# A nanobody against a Lutibacter DUF1573 protein

The starting design is a 121-residue nanobody that lays its CDRs and part of its framework across a loop-rich face of a DUF1573 domain-containing protein from Lutibacter. All structures and binding effects here are computed and would need testing at the bench.

Target: MKKNILFLLAIAFCTLSYSQNNQGILSFESETIDYGNIEQNADGNRYFVLTNTGNQPIIIEKIKSSCGCTVVSKPDKPILPNKTAKIKVNYATNRIGGFSKMITVYSNASEARKVVRIKGIVNSSKKNIASTTIK

Starting nanobody, numbered sequentially rather than by an antibody scheme: QVQLQESGGGLVQAGGSLRLSCTYSGQTSSIYYMGWFRQAPGKERETVATIDLKDGSTQYADAVKGRFTISRDNAKDTVYLEMNSLKPEDTAVYYCASFQRSSSGRASINWGQGTQVTVSS

Folding the sequences together gives this model.
């Protein structure tokens, strides 16, 4: 009876060892960047900060963004395990009003298509600070 | 398809030197980055050194800086890891890896079978 319990514990221990996978894991510091209320033509550049928390290198294949949002730079070198990288994006802040844009990051990581967002409100710089009605 | 063959591992005394070789073949025109990685018993695989095949730039883990050198020989399609001042904690299976990107942008990593390095005190 005691030997069967010890044997079952040994089997369980072996199965835990088999759960280790060789994967890159792309972890964003924040999956949404909120610009808040900003003036027209304000600096539209922001950074997504990401870390590879897996055990396999990550290659960013491409990044797609919605109209009005441009990917300025992405990591071209592999993101090694436990290393941090940045994706620089720009929103066209000449466009008055509220915005919410999706950015899709394609990679060889465990979540091959990762969606992150930017949002905010661009106010008129000339006449008043009060926010414009979001359409 | 990319194929990788490591060689040069073995048993060496502390303070000694080894040179590992990784020969790559097959569809090698898509390779843009290569590296050496190692895994000791009971530990996760860790980065040792990397080389960018386009501009030749290199990176090293802190534990090996000043002792290990990664280099390449384009004529032989080979990447080397020169390992000097070896320590018992360098004992591991060493893996070569190639990083390739297709014309469509899809990326992949190929791993070699590994070569054992054992450093005795």
């Amino acid at each position: 009876m005691k030997k069967n319990i010890l044997f079952l514990l040994a089997i369980a221990f072996c199965t835990l060892s088999y759960s280790q996978n060789n994967q890159g894991i792309l972890s964003f510091e924040s999956e949404t960047i909120d610009y808040g209320n900003i003036e027209q033509n304000a600096d539209g550049n922001r950074y997504f900060v990401l870390t590879n928390t897996g055990n396999q290198p990550i290659i960013i294949e491409k990044i797609k963004s919605s109209c009005g949002c441009t990917v300025v730079s992405k990591p071209d070198k592999p993101i090694l395990p436990n290393k941090t990288a940045k994706i620089k994006v720009n929103y066209a802040t000449n466009r008055i009003g509220g915005f919410s844009k999706m950015i899709t990051v394609y990679s060889n990581a465990s979540e091959a298509r990762k969606v992150v967002r930017i949002k905010g409100i661009v106010n008129s710089s000339k006449k008043n600070i009060a926010s414009t009605t979001i359409k | 398809q990319v194929q990788l063959q490591e060689s040069g591992g073995g048993l060496v005394q502390a303070g000694g030197s080894l040179r590992l070789s990784c020969t790559y073949s097959g569809q090698t025109s898509s390779i843009y980055y290569m590296g050496w990685f190692r895994q000791a018993p009971g530990k996760e695989r860790e980065t040792v050194a990397t080389i960018d095949l386009k501009d030749g730039s290199t990176q090293y883990a802190d534990a090996v800086k000043g002792r290990f050198t990664i280099s390449r020989d384009n004529a032989k399609d080979t990447v080397y890891l020169e390992m000097n001042s070896l320590k018992p904690e360098d004992t591991a299976v060493y893996y070569c890896a190639s990083f390739q990107r297709s014309s469509s942008g899809r990326a992949s990593i190929n791993w070699g079978q590994g070569t054992q390095v054992t450093v005795s005190s």

The target offers a hydrophobic patch made of P57, I59, P78 and L80. The binder covers it with Y32 and Y33 from CDR1, T50 from CDR2, F99, A107 and I109 from CDR3, and framework residues F37, T47 and W111. At one edge, target K77 forms a salt bridge with binder D52 and a hydrogen bond with binder S57. At another, target E61 hydrogen-bonds to the backbone of binder A107.

Each variant is compared with the parent sequence, meaning the best design up to that point. Mutations always refer to the binder.

## The CDRs around target K77 and E61

Modelled with the target, the Y32P, Y33F, R106K variant appears to be a stronger binder. P32 gives up the contact with target I59, F33 lies against target K77 and P78 as the tyrosine did, and position 106 still only grazes target E61. Nearby, binder D55 gains a salt bridge to target K77, and binder Q59 reaches target P78 and L80. No mutation can take the credit alone, and all three enter the parent sequence.

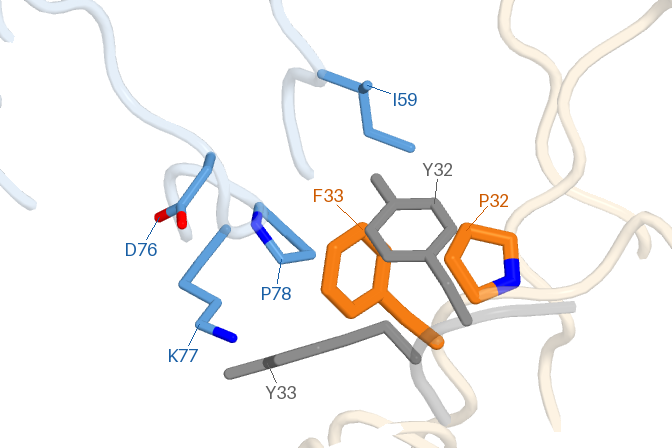
Y33F and Y32P, with old side chains in gray and new in orange, beside target I59, K77 and P78 in blue. The close-ups each come from a single predicted structure, whose polar contacts are dashed; the discussion ignores those that don't recur across predictions.

Predicted binding by the F33M, D52T, D55K variant trails the parent's by a wide margin. Both salt bridges to target K77 disappear, and the pose shifts: M33 leaves that lysine for target P57 and I59, T52 meets target I59 and P78, and K55 pairs with target D76. The new contacts apparently cannot replace the grip on the lysine.

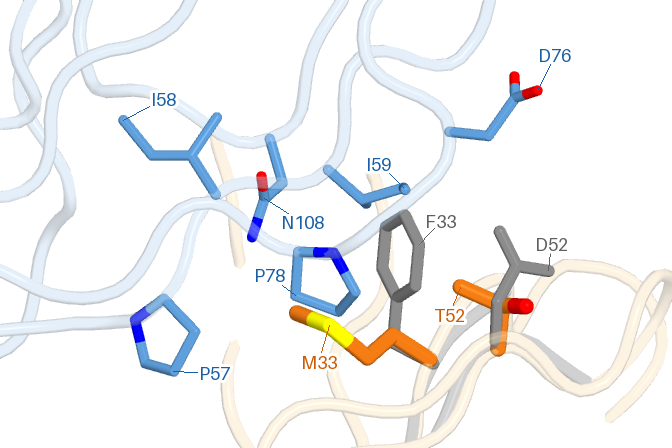
F33M and D52T near target P57, I59 and P78, with the old binder laid onto the new pose.

After T58A and A107V, the binder is expected to gain affinity. Position 58 has no lasting contact with the target either way. V107 keeps the alanine's packing and backbone hydrogen bond with target E61, though in this model it no longer rests on target I59. The contacts do not explain the gain. Both mutations carry forward.

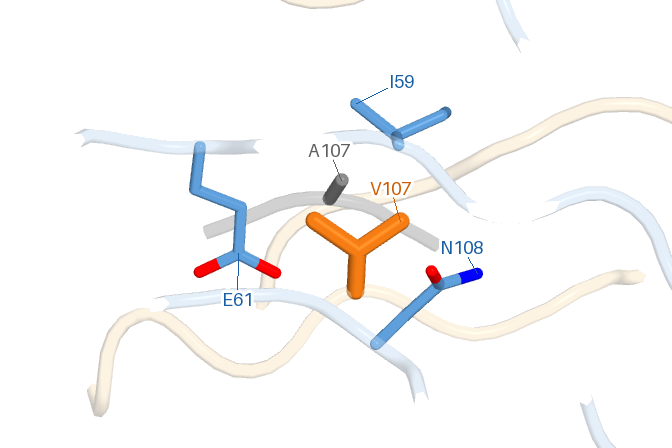
A107V beside target I59, E61 and N108.

With F33Y and D52E, computed binding is far worse than the parent's. F33 by now spans target I59, K77 and P78, whereas the tyrosine leaves the lysine and hydrogen-bonds to the backbone of target D76. E52 keeps the salt bridge, so lost ring packing or the longer acid may be responsible.

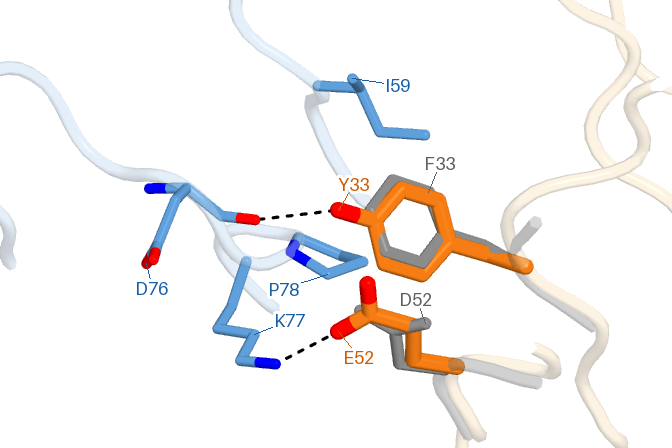
F33Y and D52E with target I59, D76, K77 and P78.

## The rim near target Q56

I109D probably tightens binding, according to the prediction. The isoleucine rests against target Q56, which the aspartate hardly reaches, so the gain seems indirect. In the binder's framework, E44 lets go of target N55, while R45 and T47 form hydrogen bonds with that residue, and R45 also packs against target N22. A small polar side chain may let this edge settle differently. D109 joins the parent sequence.

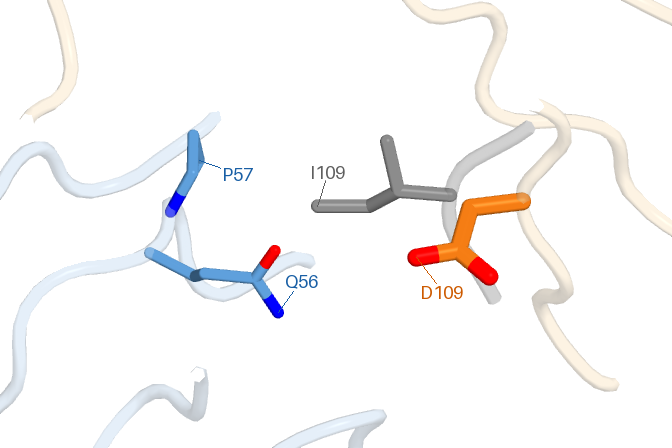
I109D next to target Q56 and P57.

## The hydrophobic patch and its borders

In the modelled complex, the F33Y, R101W, G105Y variant looks a much weaker binder. Y33 again trades target K77 for the D76 backbone. W101 packs against target I59 and E61 but loses the arginine's hydrogen bond to the target I60 backbone, and Y105 reaches target K62 and Y106. Meanwhile binder V107 loses its hold on target E61, so the added bulk may displace useful contacts.

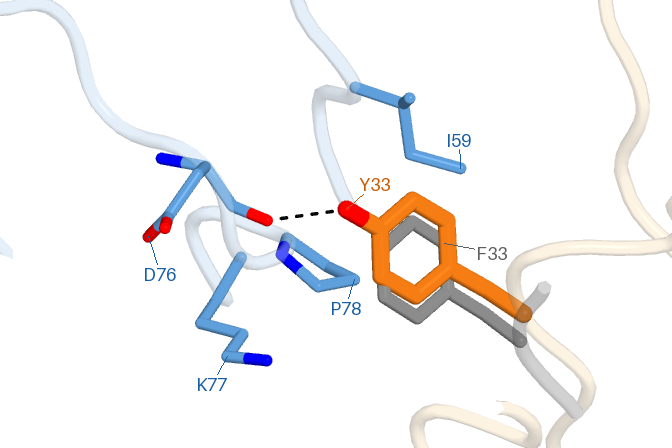
F33Y beside target I59, D76, K77 and P78.

Predicted binding by the R101K variant resembles that of the parent, which stays unchanged. The lysine only brushes target I59 and I60, and the hydrogen bond to the I60 backbone is gone, suggesting that this bond contributes little.

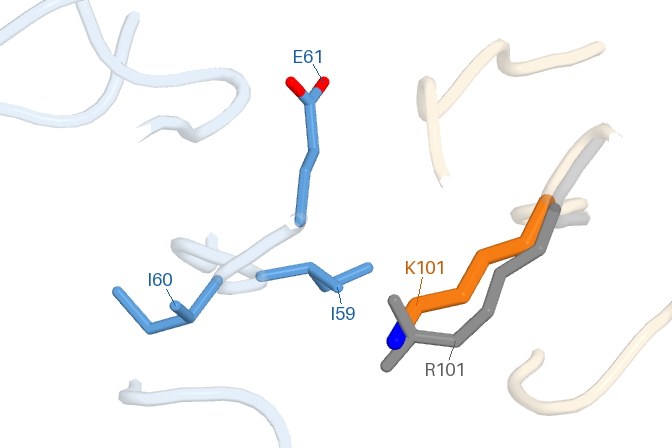
R101K near target I59, I60 and E61.

T50D with D55E is expected to bring a large loss in affinity. T50 sits against target P57 and L80, whereas the aspartate scarcely meets the patch, plausibly because a carboxylate is costly to desolvate against nonpolar side chains. E55 loses the salt bridge to target K77, and the framework's hydrogen bonds to target N55 also go.

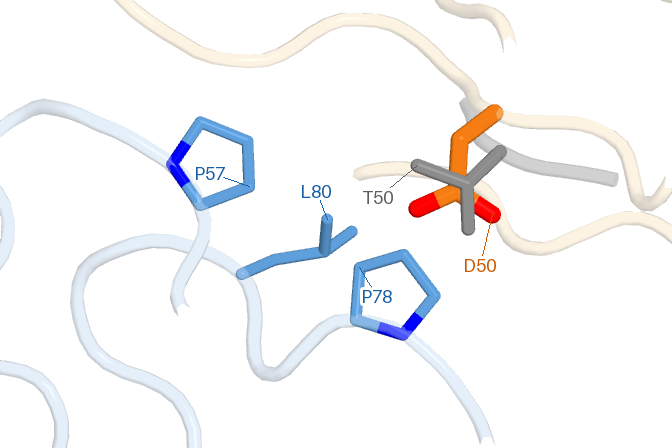
T50D facing target P57, P78 and L80.

After F33L, computed binding is worse than the parent's. Leucine keeps target I59 and P78 but misses K77, which also loses its salt bridge to binder D52. This single mutation suggests that hydrophobicity is not enough: the flat ring may support the lysine's aliphatic stem and hold its charge near the CDR2 acids.

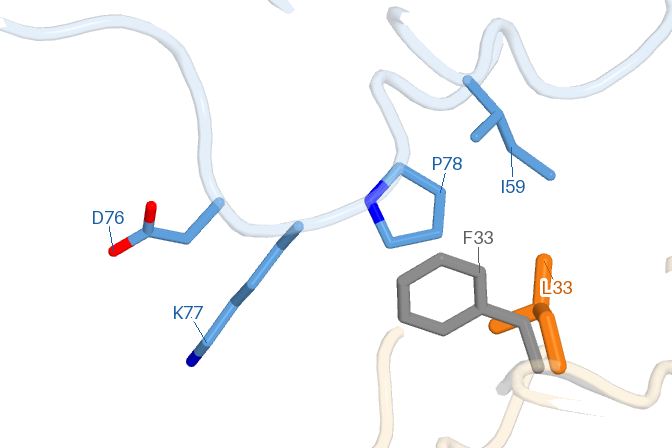
F33L with target I59, K77 and P78.

F33Q with G105N probably loosens binding, as modelled. Glutamine, like leucine, reaches target I59 and P78 but not K77, while N105 skims target E61 much as the glycine does. That fits a need for the ring, though the two mutations are not separated.

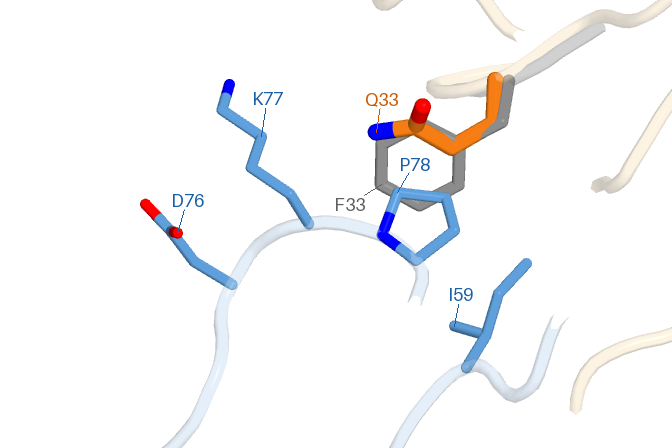
F33Q with target I59, K77 and P78.

## CDR1 and CDR3 across target P57 and I59

The modelled F33W, D52Y, F99Y variant seems a weaker binder. W33 keeps target K77 and P78 but loses I59, and Y99 keeps target I59 but loses P57. Y52 makes no stable contact, and neither CDR2 salt bridge to target K77 survives. Despite the larger rings, packing and charge pairing both suffer.

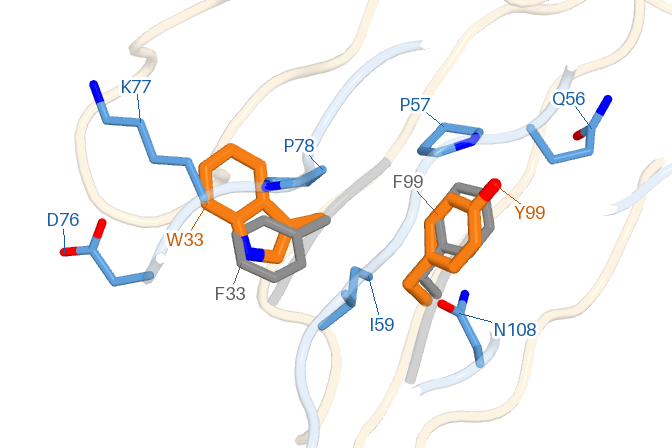
F33W and F99Y around target P57, I59, K77 and P78.

Predicted binding by the F33R, V107I variant falls far behind the parent's. No reliable pose emerges, so the new contacts are unknown. In the parent's pose, arginine would bring a positive charge beside target K77, and isoleucine might crowd the place where valine now meets target I59, E61 and N108.

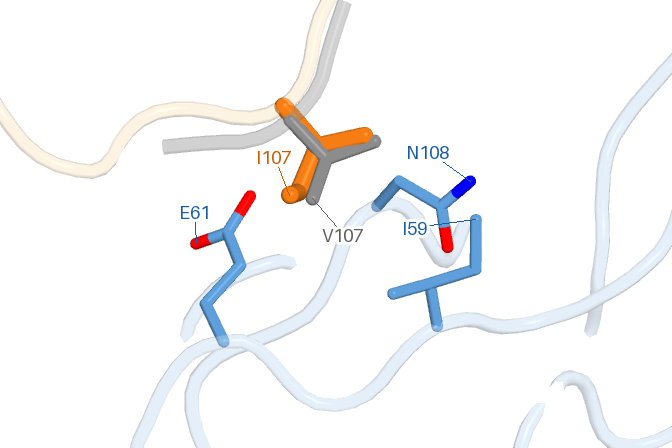
V107I near target I59, E61 and N108, with the variant laid onto the parent's pose.

After F33A, K106R and D109I, the binder is expected to lose much affinity. Of the ring's partners, alanine retains only target P78, and R106 stays peripheral. I109 regains target Q56, but the framework reverts, with binder E44 replacing R45 and T47 at target N55. This supports a link between position 109 and the seating of that edge.

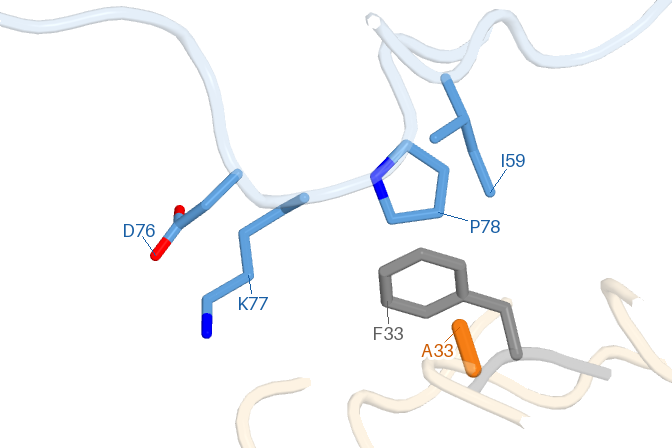
F33A with target I59, K77 and P78.

With F33D, F99Y and V107P, computed binding is far worse than the parent's. The binder cannot be placed with confidence, so only chemistry offers a reading. Aspartate would put a charge on a largely nonpolar surface, and proline lacks the amide hydrogen that V107 presumably donates to target E61.

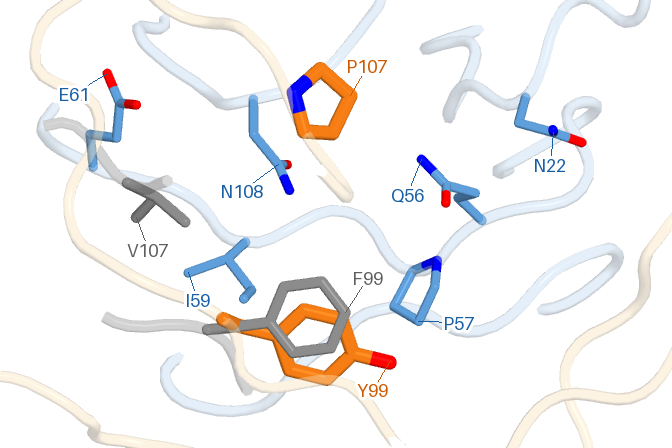
V107P and F99Y near target P57, I59 and E61, with the variant laid onto the parent's pose.

F33Y, F99L and D109S together probably leave the binder holding far less tightly, by the prediction. Y33 once more leaves target K77 for the D76 backbone, and L99 keeps target I59 but not P57. S109 has no steady partner, and binder R45 releases target N22 and N55. Any of these losses could contribute.

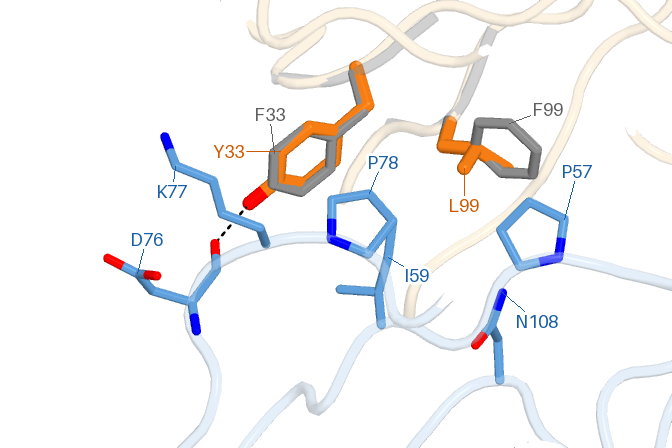
F33Y and F99L around target P57, I59, D76 and K77.

The Q59I, F99E, R101Y variant appears a far weaker binder when modelled. It yields no trustworthy pose. Isoleucine cannot make the glutamine's hydrogen bond to the target P78 backbone, and glutamate would put a charge against target P57 and I59. Y101 replaces the arginine that reaches target I60, with unknown effect.

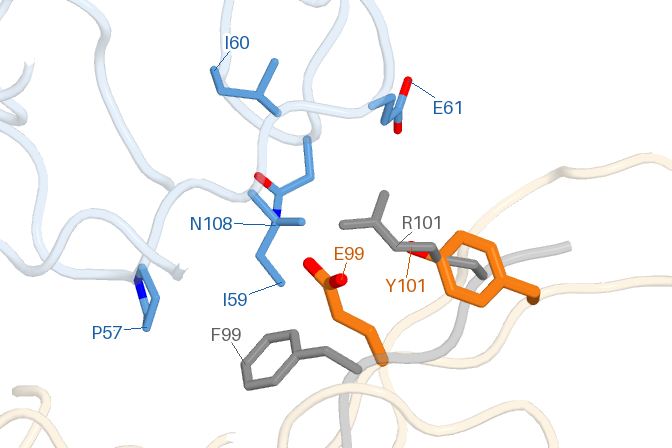
F99E and R101Y near target P57, I59 and I60, with the variant laid onto the parent's pose.

## The interface as a whole

The best design carries Y32P, Y33F, T58A, R106K, A107V and I109D. It has a confidently modelled interface and is predicted to bind far better than the start.

Final sequence: QVQLQESGGGLVQAGGSLRLSCTYSGQTSSIPFMGWFRQAPGKERETVATIDLKDGSAQYADAVKGRFTISRDNAKDTVYLEMNSLKPEDTAVYYCASFQRSSSGKVSDNWGQGTQVTVSS

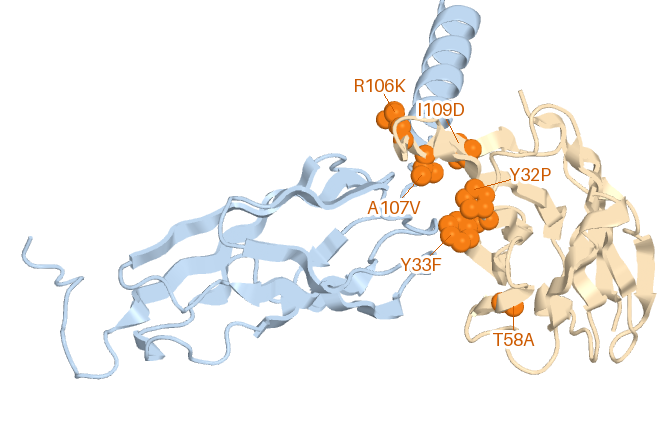
The final complex, with the target in pale blue, the binder in pale orange and the mutated side chains as orange spheres.

The predictions favor a binder that covers the hydrophobic patch and surrounds target K77. Phenylalanine at binder position 33 does both, with D52 and D55 supplying salt bridges and S57 a hydrogen bond. The rest of the patch is best served, among the residues tried, by binder F99, a small uncharged T50, and Q59, although each was changed only alongside other mutations. At the edges, the models favor V107, with its backbone bonded to target E61, and aspartate over isoleucine at 109, with binder R45 and T47 engaging target N55. Binder position 101 accepts arginine or lysine.

The same predictions argue against replacing F33, even with a close relative, and against lengthening or removing the CDR2 aspartates, putting charge on the patch, or adding bulk to CDR3. Variants that gain new contacts while loosening their hold on target K77 are consistently predicted to bind worse.